# Fitting a nanobody to YabP

A phenylalanine, large and oily, sits next to last in this sequence of YabP, a sporulation protein from Clostridia.

Target: MENTRGTNRAEVQNITIENREKVHVTGVQNVVSFDNEAVVLETALGLLTIKGQELHINKLNLDDGQLAVDGEVLSLTYSDRSGIIGKSGSFFSRMFK

Starting nanobody: EVQLVESGGGLVQPGRSLTLSCAASGFTGYILAVGWYRQAPGKQRELVAAIVGGYIYYADSVKGRFTISRDNAKNSIYLQMNSLRPEDTALYYCAARELPRGGQTVYWGQGTQVTVSS

A model of the two together, with the target as the first chain:
């Protein structure tokens, strides 16, 4: 009788941090930006910013909302700025520079 | 070796449609961003349409007429261009950004010419 619940959407977000070297995040809706020092994610709970050094996205599957980042992890911060991500032309054009 | 190869350009009359295709090969990582740029003679290259993650952008001059799409199974990016106008005449380029494993990796195609004229 265990696990008799039907599959729910990924409404619960989990973050697992291993040795400040690996971060797994569920409930990822989009990757807003990334580089070696910051990964910014859109999630149902708001923007999640992962700051660190030598960050690399190891795994990304937006269909099931999974993301894995390797590197030296310094901080993880939520913000309520989802409406502020307004997508200007400069946001898109910077992705190709 | 990463390659982006555009096709589907040509000479068409105003009001007609074209579909541009961009075949991507050689990518080993996740392609975060794809886009179409265009450059008319004597003008700067401009972003026409893009997909970045789940976000889609269109330049104001093409909204409602152009549709960008991607087919991840075929590693292909498309630009459906409807109701073409003479001002859409340009060399159209496909661009893509791969998630890096040690740096920025943005790639460009060679371009395909679209000419809209009577």
């Amino acid at each position: 009788m265990e696990n008799t619940r039907g599959t729910n959407r990924a409404e619960v977000q989990n973050i697992t941090i291993e040795n400040r070297e690996k971060v797994h995040v569920t409930g990822v809706q989009n990757v807003v930006s990334f580089d070696n020092e910051a990964v910014v994610l859109e999630t149902a709970l708001g923007l999640l910013t992962i700051k660190g050094q030598e960050l690399h996205i190891n795994k990304l599957n937006l269909d099931d909302g999974q993301l894995a980042v390797d590197g030296e992890v310094l901080s993880l911060t939520y913000s309520d700025r989802s409406g502020i991500i307004g997508k200007s032309g400069s946001f898109f054009s910077r992705m190709f520079k | 070796e990463v390659q982006l190869v555009e096709s589907g350009g040509g000479l068409v009359q105003p009001g007609r449609s074209l579909t541009l295709s961009c075949a991507a090969s050689g990518f080993t990582g996740y392609i975060l961003a794809v886009g179409w740029y265009r450059q008319a003679p004597g003008k700067q290259r401009e972003l026409v349409a893009a997909i970045v993650g789940g976000y889609i952008y269109y330049a104001d001059s093409v909204k409602g007429r152009f549709t960008i799409s991607r087919d991840n199974a075929k590693n292909s990016i498309y630009l459906q261009m409807n109701s073409l106008r003479p001002e859409d005449t340009a060399l159209y380029y496909c661009a893509a950004r791969e998630l890096p494993r040690g740096g920025q990796t943005v790639y460009w195609g060679q371009g395909t010419q679209v000419t809209v004229s009577s």

That residue is the target's F96. Numbering runs sequentially along each chain and follows no antibody scheme. All structures and outcomes here come from computer predictions of the interface, not from measurements. Each design alters the running best, initially the starting nanobody, and only improvements carry forward.

## The binder's three loops

The starting nanobody has no reliable placement on the target, so its contacts are unknown. Should we worry that A95W, in CDR3, harms binding?

Yes, binding is predicted to worsen. The placement stays uncertain, so no contact explains why.

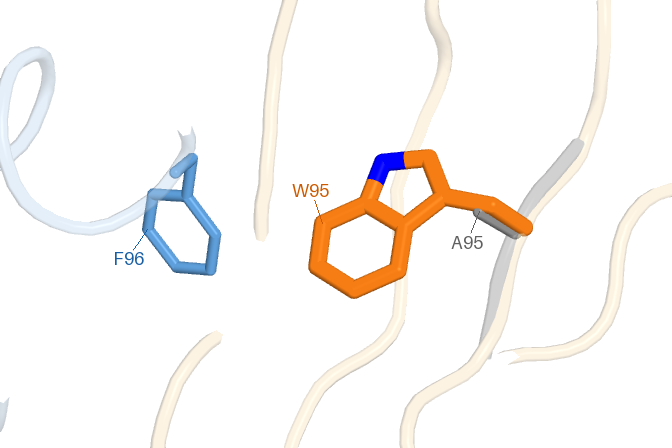
A95W near target F96, with the old binder overlaid on the new pose (old side chain gray, new orange, target residues blue). Here and below, any dashes link polar atoms that lie close in one sampled model; some don't hold up in repeat predictions, and the text doesn't count them.

Do Y30S in CDR1, G54N in CDR2 and R101K in CDR3, all at positions without known partners, together tighten binding?

No, predicted binding is essentially unchanged. The complex remains unresolved, and the three effects cannot be separated.

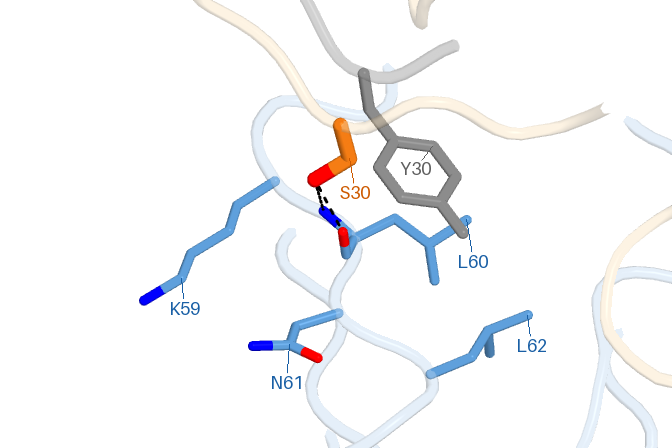
Y30S with target K59, L60, N61 and L62.

Is L32Y, which replaces a CDR1 leucine of unknown contacts, tolerated without loss of affinity?

Yes, computed affinity stays about level. The model still cannot place the binder, and the starting nanobody remains the running best.

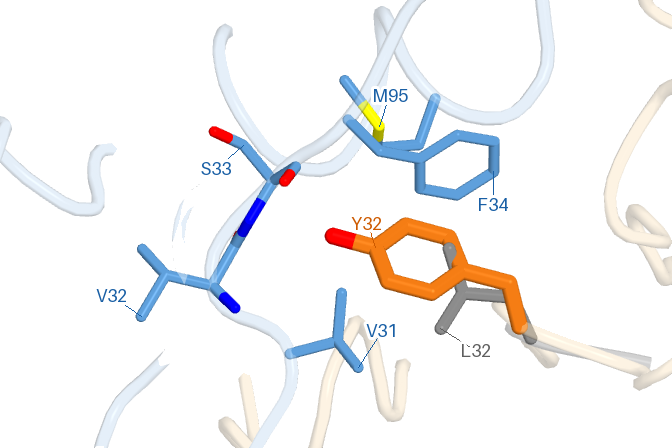
L32Y with target V31, V32, S33, F34 and M95.

Is there reason to fear combining L32I in CDR1, Y55R in CDR2 and R97I in CDR3, again with no contacts to consult?

Yes, weaker binding is expected. Without a trustworthy structure or separate tests, no single change can be blamed.

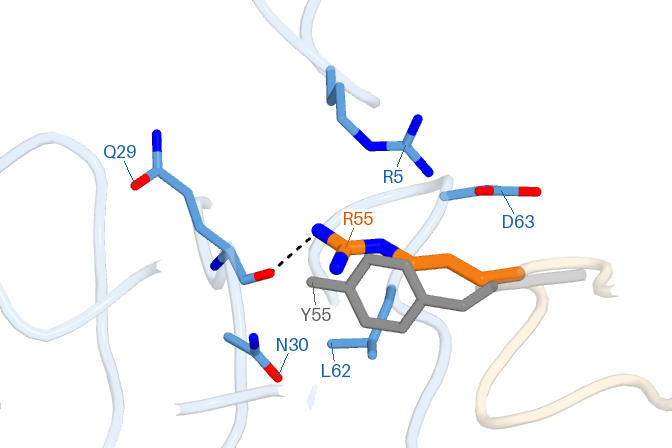
Y55R near target Q29, N30, L62 and D63, with the old binder overlaid on the new pose.

Does the still unplaced nanobody bind more tightly with G54S in CDR2 plus R97K and Q104P in CDR3?

Yes, it is predicted to bind far more tightly, and this becomes the running best. A definite complex emerges: binder S54 makes backbone and side-chain hydrogen bonds to target E42, binder K97 lies against target M95 and hydrogen-bonds to its backbone, and binder P104 rests on target F34. These separate anchors may fix the orientation, but the credit belongs to the trio.

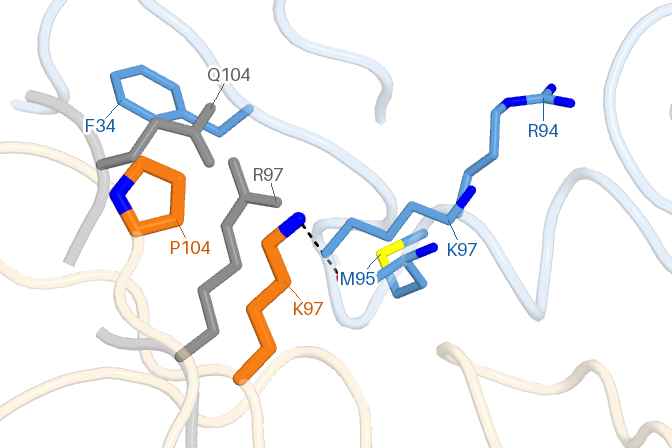
R97K and Q104P with target F34, R94, M95 and K97.

## Along the target's strands and helix

Binder L32 only grazes target V31, V32 and M95. Can it take L32F without losing affinity?

No, modelled affinity falls. The ring presses against all three, and binder A50 gains contact with target F92, so the contacts alone do not explain the loss. L32Y is neutral in the unplaced nanobody; perhaps bulk matters only once the binder is seated.

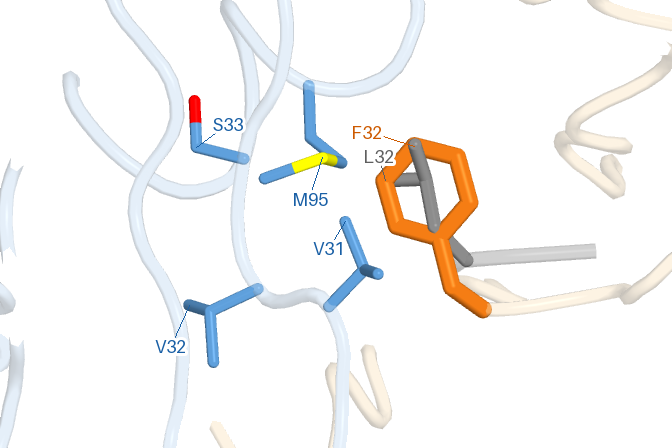
L32F with target V31, V32, S33 and M95.

Binder V34, in CDR1, brushes target F96. Should V34I worry us?

No, it seems to leave predicted binding alone, and V34 stays. Isoleucine also just brushes the ring, suggesting a peripheral position. Binder Y55 shifts its hydrogen bond with target R81 to that residue's backbone.

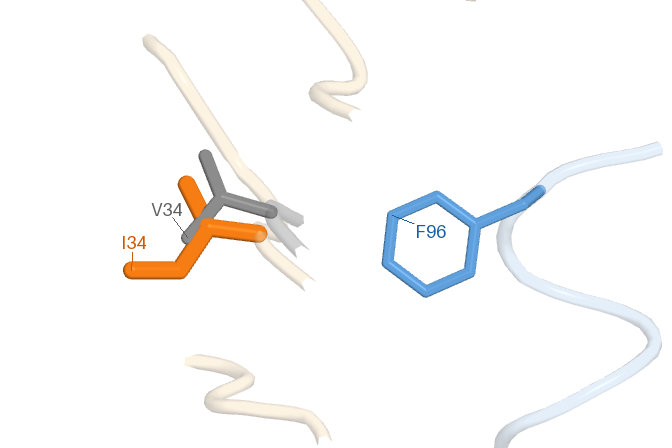
V34I with target F96.

Binder S54 hydrogen-bonds twice to target E42. Does S54H bind more tightly than the running best?

No, computed binding is weaker. Histidine leans on the glutamate but makes neither bond, and that loss probably outweighs the added surface.

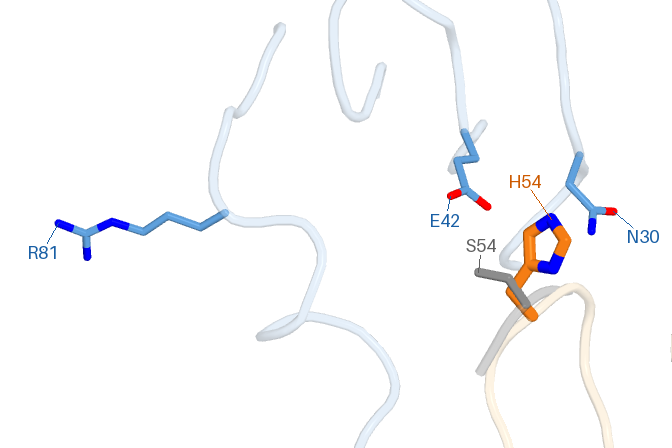
S54H with target N30, E42 and R81.

Next door in CDR2, G53 lightly touches target N30 and E42. Is G53H tolerated?

No, predicted affinity drops sharply, and the binder loses its defined placement. The loop may need glycine's small size or its unusual backbone freedom.

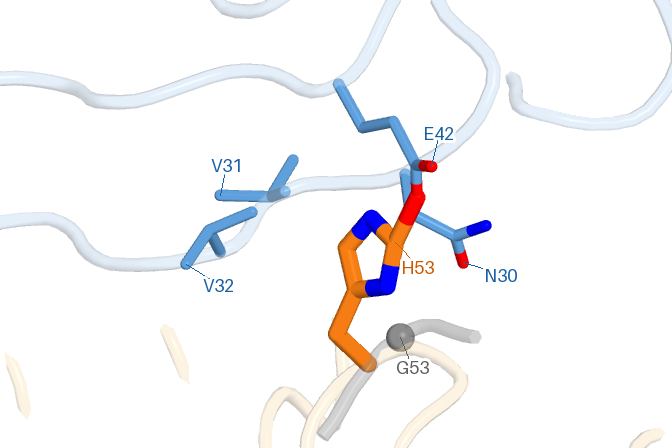
G53H with target N30, V31, V32 and E42.

In the running best, A95 of CDR3 sits against target F96. Might A95V damage binding?

No, it is expected to enhance it, and V95 joins the running best. Valine keeps the contact, binder K97 now also meets target F96, and binder Y55 moves its hydrogen bond to the backbone of target R81. A little more hydrophobic bulk probably fits the ring better. Tryptophan may be too much, though that comparison comes from the starting nanobody.

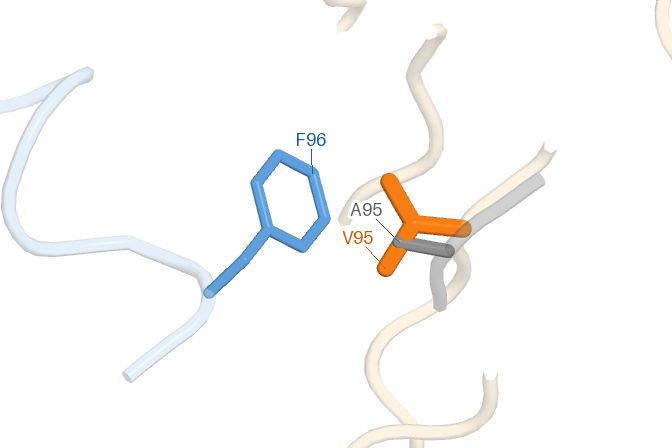
A95V with target F96.

## The patch around target I57 and L60

Binder L99, in CDR3, nestles against target F34 and I57. Does L99Y strengthen binding?

No, modelled binding weakens. Tyrosine contacts target I57 and L60 and hydrogen-bonds to the I57 backbone, but leaves F34. Binder S54 gains a bond to target R81. Meanwhile, binder Y30 trades its hold on target N30 and V31 for contacts with N61 and L62. This rearrangement plausibly costs more than the new bonds repay.

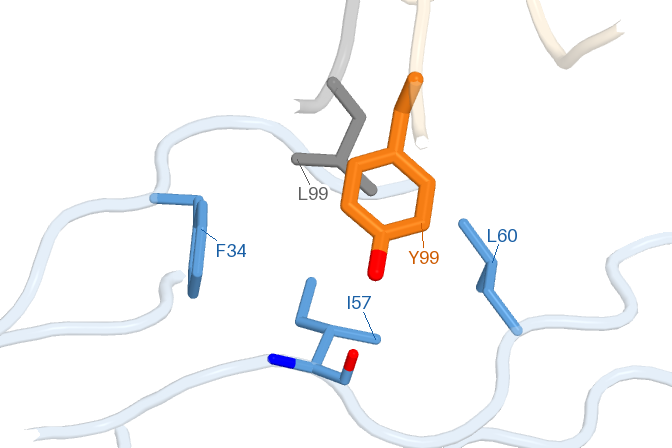
L99Y with target F34, I57 and L60.

Binder Y30 hydrogen-bonds to target N30 and the V31 backbone while lying against V31, L60 and L62. Does affinity survive Y30M?

No, a large loss is predicted. Methionine retains only target L60, and binder Y55 loses its bond to target R81. Tyrosine likely suits this mixed surface by offering both a ring and a hydroxyl. The earlier neutral design containing Y30S has no settled interface to lose.

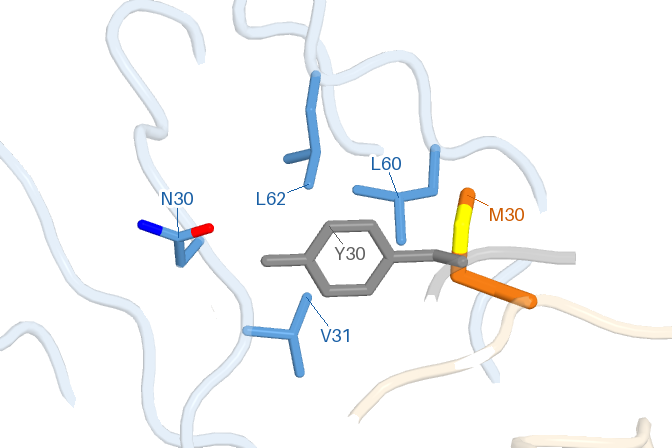
Y30M with target N30, V31, L60 and L62.

## The CDR2 face and the CDR3 tip

Binder V52, in CDR2, is tucked among target V32, F91, F92 and M95. Is V52E cause for concern?

Yes, binding is predicted to worsen greatly, and no reliable complex remains. A longer, charged side chain probably fits poorly in this hydrophobic cluster.

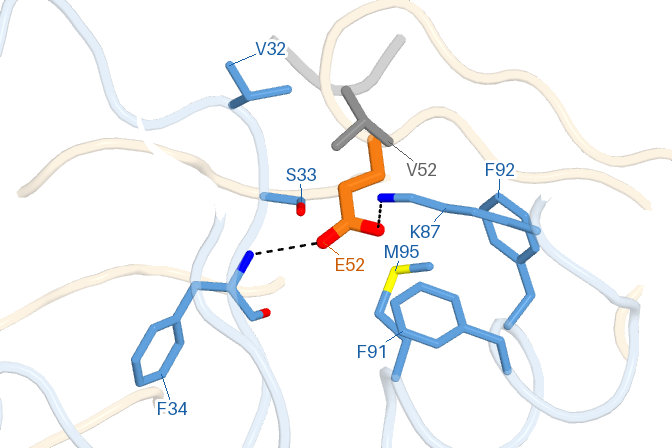
V52E with target residues including V32, F91, F92 and M95.

With the same four target residues around binder V52, does V52L give tighter binding?

No, computed binding is far weaker, again with no dependable placement. Since leucine is also hydrophobic, the site appears to need valine's compact, branched shape as well as its chemistry.

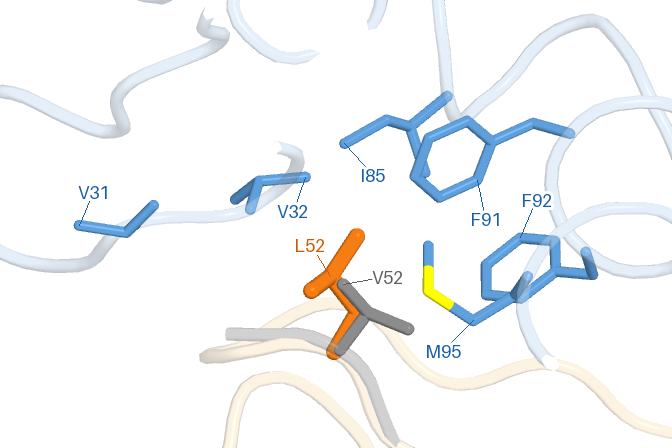
V52L near target V32, F91, F92 and M95, with the variant overlaid on the earlier design's pose.

Return to binder S54 and its two hydrogen bonds with target E42. Is S54R tolerated?

No, predicted affinity falls steeply. Arginine forms a salt bridge with target E42, binder Y55 reaches target I84, and binder K97 bonds to the backbone of target F34. But serine's bonds are gone, binder Y30 lets go of target V31, and binder Y55 loses its bond to target R81. As with histidine, a larger residue seems to spoil a close polar fit.

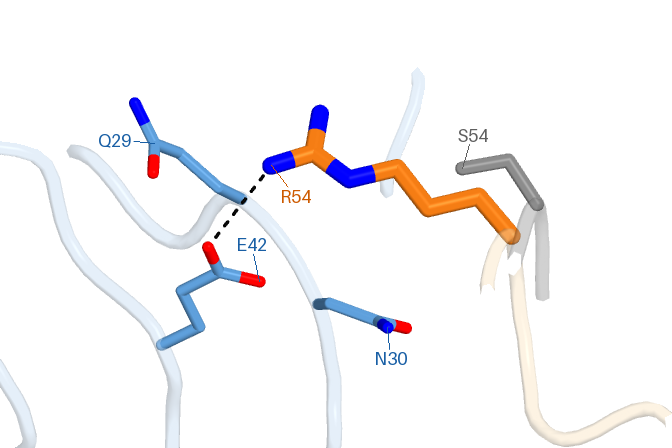
S54R near target Q29, N30 and E42, with the old binder overlaid on the new pose.

Binder P100, in CDR3, has no lasting contact with the target. Should we be wary of P100S?

No, binding is expected to improve, and S100 enters the running best. Serine only skims target I57, but neighboring binder R101 gains a hydrogen bond to the backbone of target N58. Removing proline's constraint may let the loop reach it.

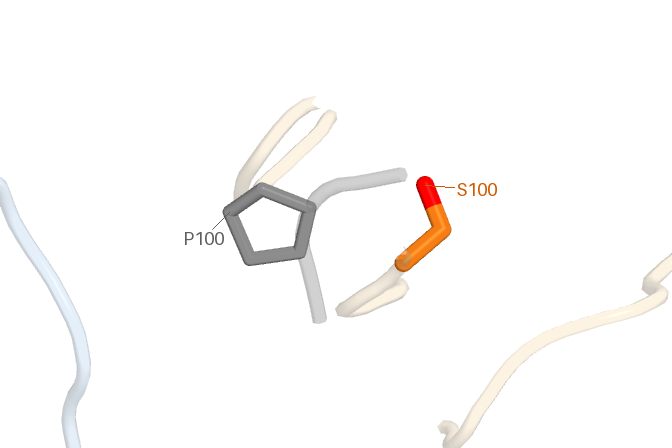
P100S, with the old binder overlaid on the new pose and no target residue close enough to draw.

## The whole interface

The best design overall carries G54S, A95V, R97K, P100S and Q104P. It is predicted to bind far better than the start, with moderate confidence in the modelled interface.

Final nanobody: EVQLVESGGGLVQPGRSLTLSCAASGFTGYILAVGWYRQAPGKQRELVAAIVGSYIYYADSVKGRFTISRDNAKNSIYLQMNSLRPEDTALYYCVAKELSRGGPTVYWGQGTQVTVSS

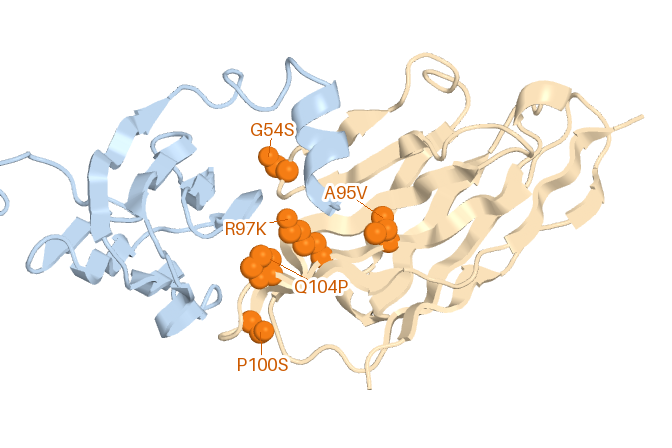
The final complex, with the target pale blue, the binder pale orange and side chains that differ from the start as orange spheres.

The predictions favor a close hydrophobic fit around the target's helical F92, M95 and F96. Binder A33, Y37, L47, A50, V95, K97 and V106 surround target F96, while binder V52, Y55 and Y57 meet target F92. Compact valines suit binder positions 52 and 95, and lysine at 97 supplies a bond to the target backbone, though its contribution is never isolated.

Along the target's strands, they favor a binder with tyrosine at 30, leucine at 32 and 99, glycine at 53, serine at 54 facing target E42, and serine over proline at 100. They disfavor a longer or charged residue at binder position 52, added bulk at 53 or 54, and new contacts bought by pulling binder Y30 away from target V31.